# A nanobody against an ArsR family regulator from Methanomicrobiales

The target, an ArsR family transcriptional regulator or possibly one domain of it: MRERLRRINLQRQMLTLITSKPGCTLQELFETYSESHRSWEIRYHLQWLVRHGVVALRPGPRAIHCYPTGKRLAC

The starting nanobody (VHH): QVQLVESGGSLVQPGGSLRLSCAASGRSTIIFNMGWFRQAPGKEREFVAAIGIFDGSTNYADSAKGRFTLSRDNTKNTVYLQMNSLKPDDTAVYYCAASADLLIGYRASSYNYWGQGTQVTVSS

In silico complex, binder last:
Amino acid sequence: MRERLRRINLQRQMLTLITSKPGCTLQELFETYSESHRSWEIRYHLQWLVRHGVVALRPGPRAIHCYPTGKRLAC
Amino acid sequence: QVQLVESGGSLVQPGGSLRLSCAASGRSTIIFNMGWFRQAPGKEREFVAAIGIFDGSTNYADSAKGRFTLSRDNTKNTVYLQMNSLKPDDTAVYYCAASADLLIGYRASSYNYWGQGTQVTVSS
């Protein structure tokens, strides 16, 4: 079943951003989508990407940084 | 492992103010949210407030809105609960809690780490 091929969703947009800018901060990620989405939506989809091993979060001195892992989203 | 240490609990008169602090240490796990719960004698532990560590977003129980303000100091891994206009019904042990989940939870089961509690007593 093709669940999402007919539209772009927030999860795929976030992964695209993180892939294009490895090491971007959580703040940068949230600022990018805060005008179009509520904080809980962004948090929900980021948690999904992290729990499924698609995105890794690494603590830094002043921020938490997002990295792609190379794992692809399921179609 | 994360250790949470609360401070600032005291005896105060109705209408008074208190500031609670909770410092997190010993981090080997990313903490996304910190918050406060309270438990009065004979009652269940109830949610008071929570704050997102990285974005500062706050959520308050109805009983806290307008009177309590939660803030953070990320340079010290500390959150503060400023409590104003205190009432006898605010008397409880206040527990600091921390979560490794990105979503802010309103139930105690959503929080992975807990402090030992600090007593707040509001009495004339």

Residues are numbered sequentially along each chain, without an antibody numbering scheme. All structures, and every verdict on whether binding rose, fell or held, came from computation rather than measurement.

The site combined a helical face of the target, including L26, F30, R43, Y44, L46 and Q47, with the strand residues L57, P59 and I64. The nanobody's CDR1 reached the strands, CDR2 lay against L26, F30 and R43, and CDR3 covered the stretch from R43 to R51. Every substitution was made in the nanobody. Each mutant was built on and compared with the reference, the best design up to that point.

## 1. T29I/S57K/D101G/I104T

This mutant was predicted to bind more weakly than the starting design. It removed the side chains behind the hydrogen bond from S57 (CDR2) to target R43, the salt bridge from D101 (CDR3) to target R51, and the packing of I104 on R43. T29, in CDR1, had no steady contact to lose. The model could not place the mutant reliably, and no single substitution could be blamed.

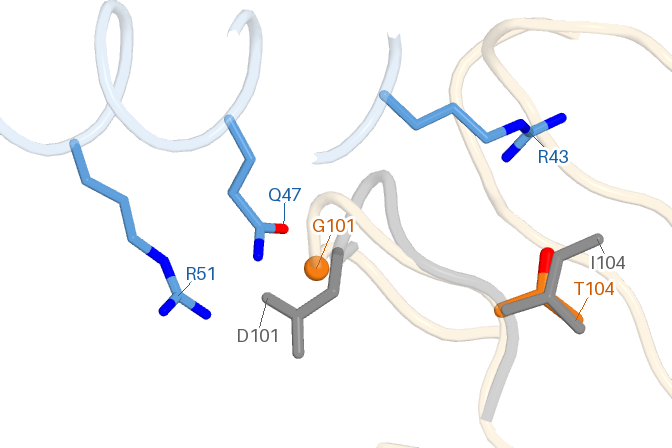
D101G and I104T laid onto the reference pose near target R43, Q47 and R51, with old side chains gray, new ones orange and target residues blue. Throughout, dashed lines are the polar contacts of just the one model drawn; the description keeps to bonds found in a majority of the models.

## 2. F32V/D55E/D101A/L103Q

Predicted binding was about unchanged. In CDR1, F32 had packed on target L26 and L57, whereas the smaller valine only grazed the surface. E55 kept the salt bridge to target R43 and also engaged F30 and S39, while A101 gave up the bridge to R51. Q103 traded packing on target R43 and Y44 for packing and a hydrogen bond with Q47. Gains and losses may have cancelled, and the starting design remained the reference.

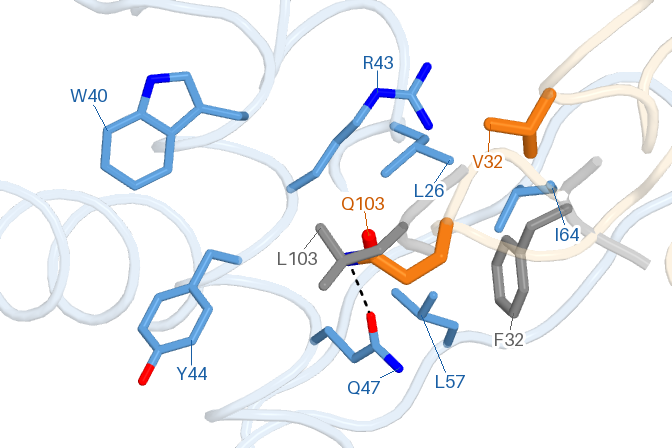
L103Q and F32V with target L26, R43, Y44, Q47, L57 and I64.

## 3. S57A

The substitution made no real difference to predicted binding and was not kept. Lacking a hydroxyl, alanine lost the hydrogen bond to target R43, and nanobody F54 also slipped off target F30 and R43. That hydrogen bond therefore seemed dispensable.

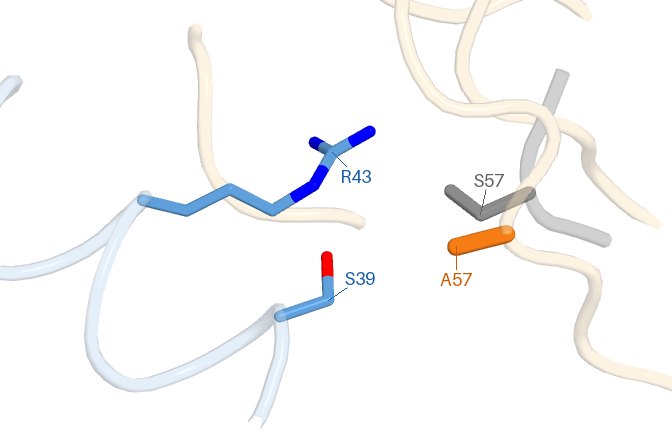
S57A beside target S39 and R43.

## 4. L102F

Phenylalanine here was predicted to destabilize the complex. L102, in CDR3, had packed on target L46 and Q47 while its backbone hydrogen-bonded to R43 and Q47. No dependable pose emerged for the mutant. A rigid ring may have been too bulky for a place where the backbone sat so close to the target helix.

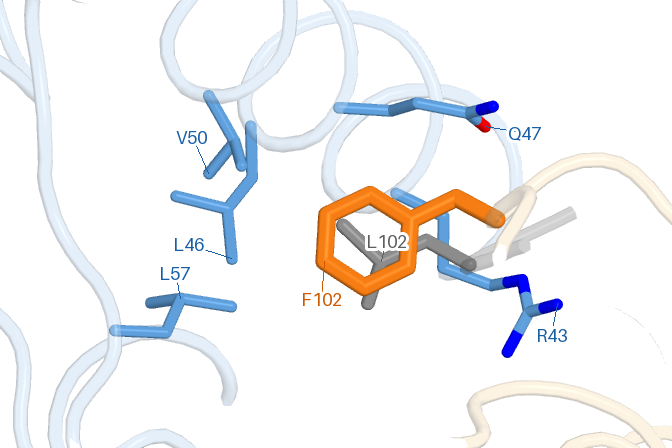
L102F among target R43, L46, Q47, V50 and L57.

## 5. F54Y/L102Y

By the model, this pair was less likely to bind, and its placement was uncertain. F54, in CDR2, had packed on target L26, F30 and R43, and now gained a hydroxyl. Position 102 again received a ring, which suggested the same crowding near target L46, although this mutant could not separate the two effects.

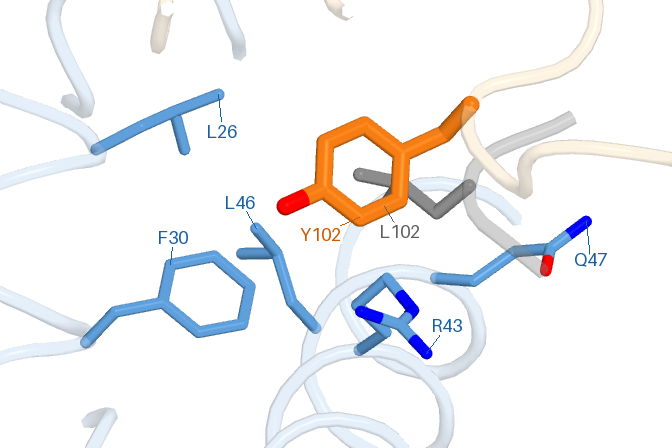
L102Y with target L26, F30, R43, L46 and Q47.

## 6. D101E/L102F/L103I/Y111F

These CDR3 substitutions were predicted to weaken binding. They lengthened the acid that had paired with target R51, changed the branching of the residue on R43 and Y44, and altered Y111, which had no steady contact. The pose was unresolved. L102F had been unfavorable alone and could have accounted for the result.

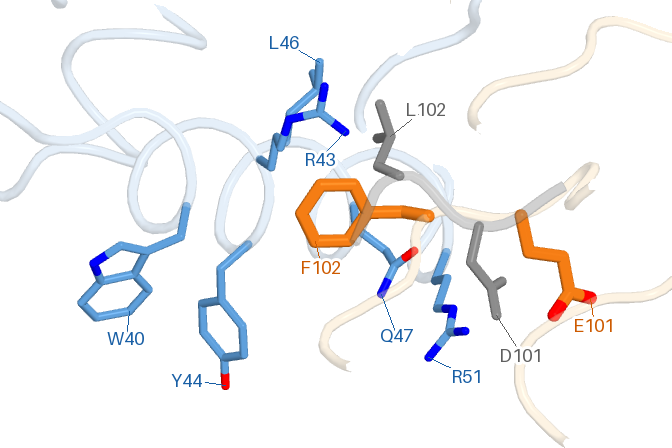
L102F and D101E laid onto the reference pose near target R43, L46, Q47 and R51.

## 7. F32Y/L103G

The model rated this mutant less likely to bind and found no convincing arrangement for it. Tyrosine brought a polar group to the residue facing the hydrophobic target L26 and L57. Glycine removed the side chain that had covered target R43 and Y44, and probably loosened CDR3. Either could have been costly.

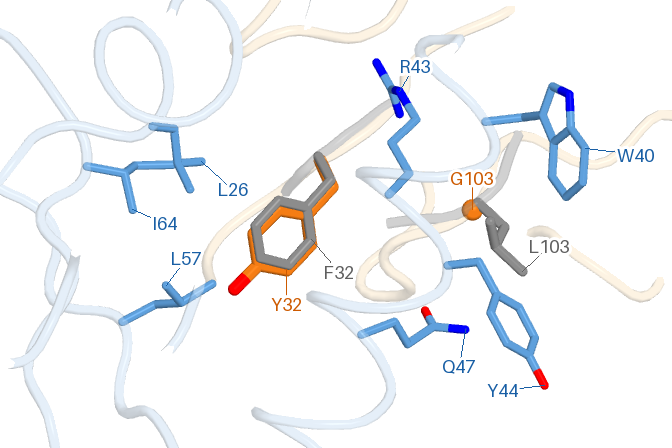
F32Y and L103G laid onto the reference pose near target L26, R43, Y44 and L57.

## 8. L103V/I104T

Together these were predicted to destabilize the complex. Both original residues had packed on target R43, with L103 also reaching Y44. The shorter replacements plausibly covered less of the arginine's hydrocarbon stem, but the pose was too uncertain to show it.

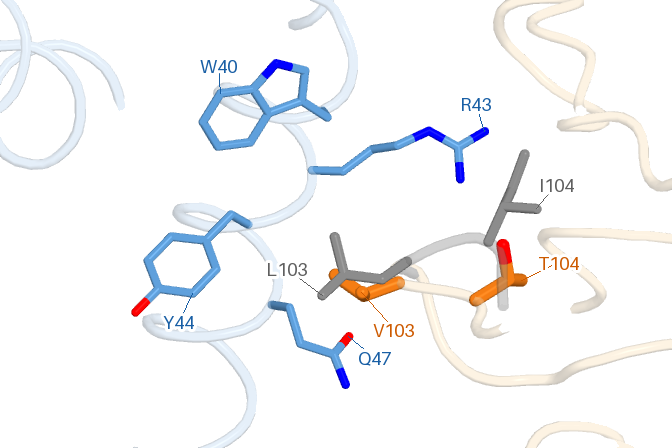
L103V and I104T facing target W40, R43, Y44 and Q47.

## 9. F54Y

Tyrosine alone left predicted binding about level, so the reference stood. The ring stayed on target L26 and exchanged F30 and R43 for I64. This tolerance pointed to L102Y as the likelier liability in mutant 5.

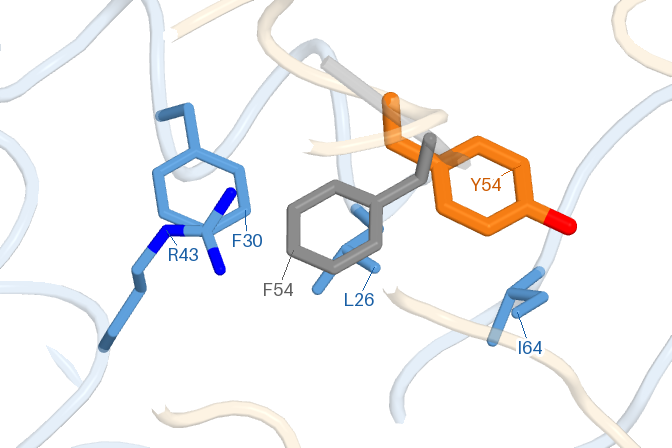
F54Y among target L26, F30, R43 and I64.

## 10. L103M

This mutant was predicted to bind more tightly and became the reference. Methionine packed on target R43 and Y44 just as leucine had, while nanobody F54 lost its contact with R43. The contacts alone did not explain the gain. A longer, flexible, unbranched chain may simply have fitted that surface better.

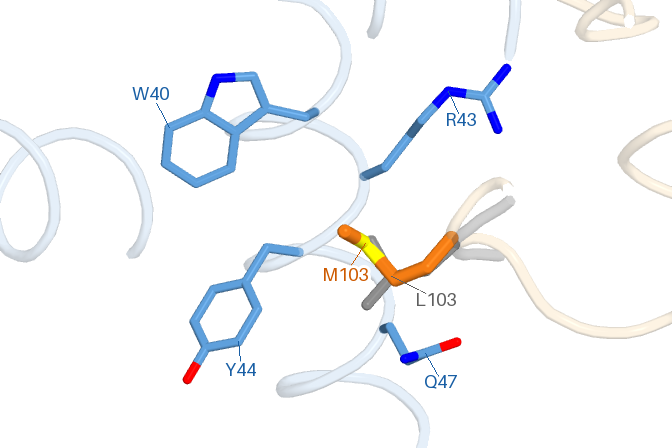
L103M against target W40, R43, Y44 and Q47.

## 11. L102K/M103L

The pair was predicted to bind far more weakly, with no trustworthy pose. It undid the favorable methionine on target R43 and Y44 and placed a positive charge at 102. Lysine would have been poorly suited to the hydrophobic target L46 and the nearby positive R43, so it probably added to the cost of the reversion.

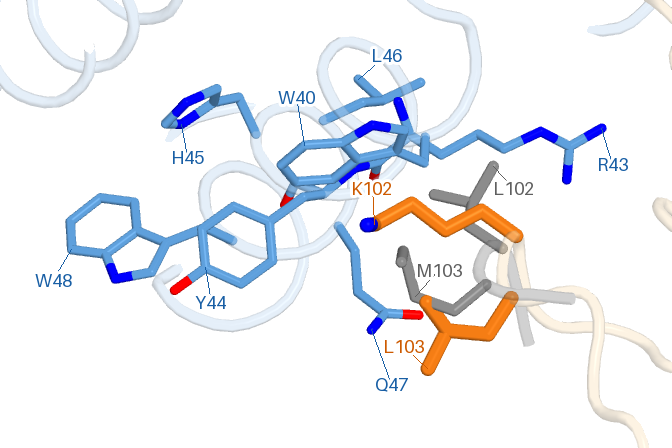
M103L and L102K laid onto the reference pose near target R43, Y44, L46 and Q47.

## 12. L102W

Tryptophan was predicted to destabilize the complex severely. Leucine's packing on target L46 and Q47 gave way to a binding mode that the model could not settle. As with phenylalanine and tyrosine, the likely reading was that a ring did not fit.

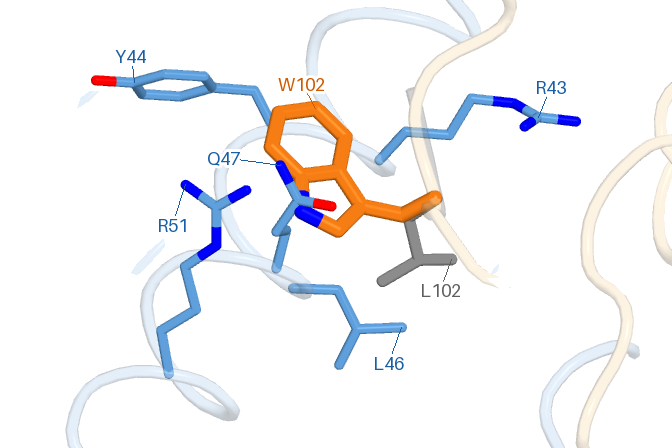
L102W laid onto the reference pose near target R43, Y44, L46, Q47 and R51.

## 13. S57K

By the model, this mutant was about as likely to bind as the reference, and it was set aside. Serine had only brushed target S39 and R43 in this background, and lysine only brushed R43. Like S57A, it suggested a permissive position at the rim.

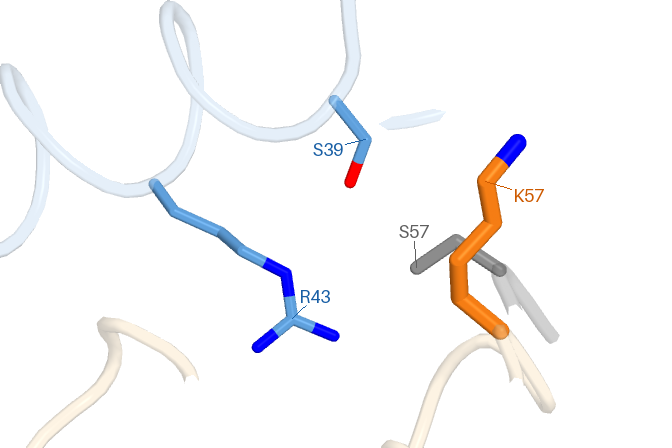
S57K beside target S39 and R43.

## 14. L102I/A108V

These substitutions were predicted to stabilize the complex, and both were carried forward. I102 kept the backbone hydrogen bond to target R43, lost the one to Q47, and added R43 to its packing on L46 and Q47. Position 108, in CDR3, had no steady contact before or after. Isoleucine was thus the more plausible contributor, though it was never tested alone. The gain came despite the loss of the salt bridge from nanobody D101 to target R51.

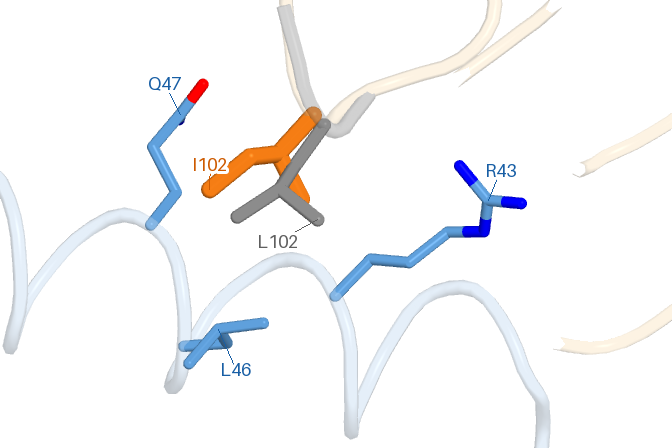
L102I against target R43, L46 and Q47.

## 15. F32I/A100R/I104L/R107S

Tighter binding was predicted for this mutant, which became the reference. I32 stayed on target L26 and shifted from L57 to I64. Nearby, nanobody T29 gained a hydrogen bond to the backbone of target G60 and packed on R62, while I30 gained P59 and left I64.

In CDR3, L104 touched target R43 only lightly where isoleucine had packed on it, and positions 100 and 107 had no steady contact in either form. The smaller residue at 32 may have let CDR1 settle against the target loop, but no substitution was isolated.

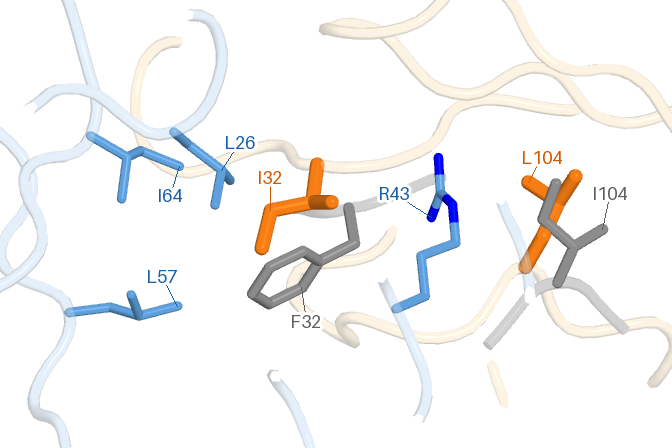
F32I and I104L with target L26, R43, L57 and I64.

## 16. D55H/I102T

This mutant was much less likely to bind, by the model, and could not be positioned with confidence. D55, in CDR2, had formed a salt bridge with target R43, hydrogen-bonded to S39 and packed on F30, and histidine removed its negative charge. I102 by then packed on target R43, L46, Q47, V50 and L57, a largely hydrophobic patch that the smaller, polar threonine would presumably fill poorly. The two effects could not be separated.

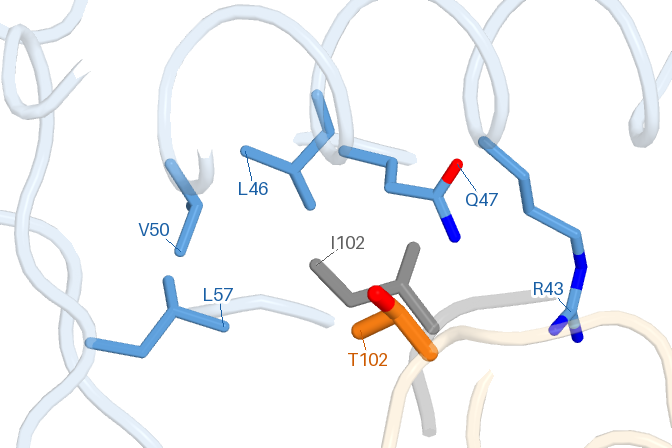
I102T laid onto the reference pose near target R43, L46, Q47, V50 and L57.

## The final design

The best design overall was mutant 15: QVQLVESGGSLVQPGGSLRLSCAASGRSTIIINMGWFRQAPGKEREFVAAIGIFDGSTNYADSAKGRFTLSRDNTKNTVYLQMNSLKPDDTAVYYCAASRDIMLGYSVSSYNYWGQGTQVTVSS

It carried F32I/A100R/L102I/L103M/I104L/R107S/A108V. It was predicted to bind far more tightly than the starting design, with a confidently modelled interface.

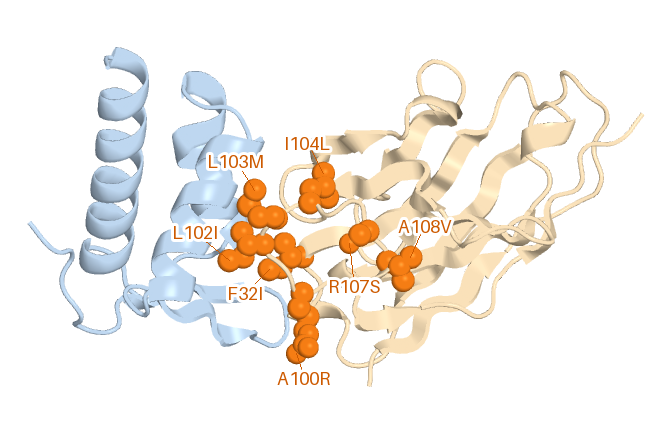
The whole final complex, with the target pale blue, the nanobody pale orange and side chains that differ from the start as orange spheres.

## What this target wants from a binder

The predictions favored a binder built around target R43, with polar partners at nanobody N33, D55 and the backbone of 102, and hydrophobic side chains packed alongside. Position 102 was the most demanding, doing best with isoleucine or leucine against the patch around target L46. Methionine at 103, on target R43 and Y44, was the only substitution shown to help by itself.

The best design also kept an acid at 55, an aromatic ring at 54 and an aliphatic residue at 32, the last two both resting on target L26 and I64. Its T29 and I30 met the target's P59 to R62 segment. Position 57 tolerated alanine and lysine, and the salt bridge to target R51 appeared optional.

The predictions argued most clearly against aromatic rings at 102. On evidence from combined substitutions only, they also disfavored lysine or threonine at 102, glycine or valine at 103, threonine at 104, and loss of the acid at 55.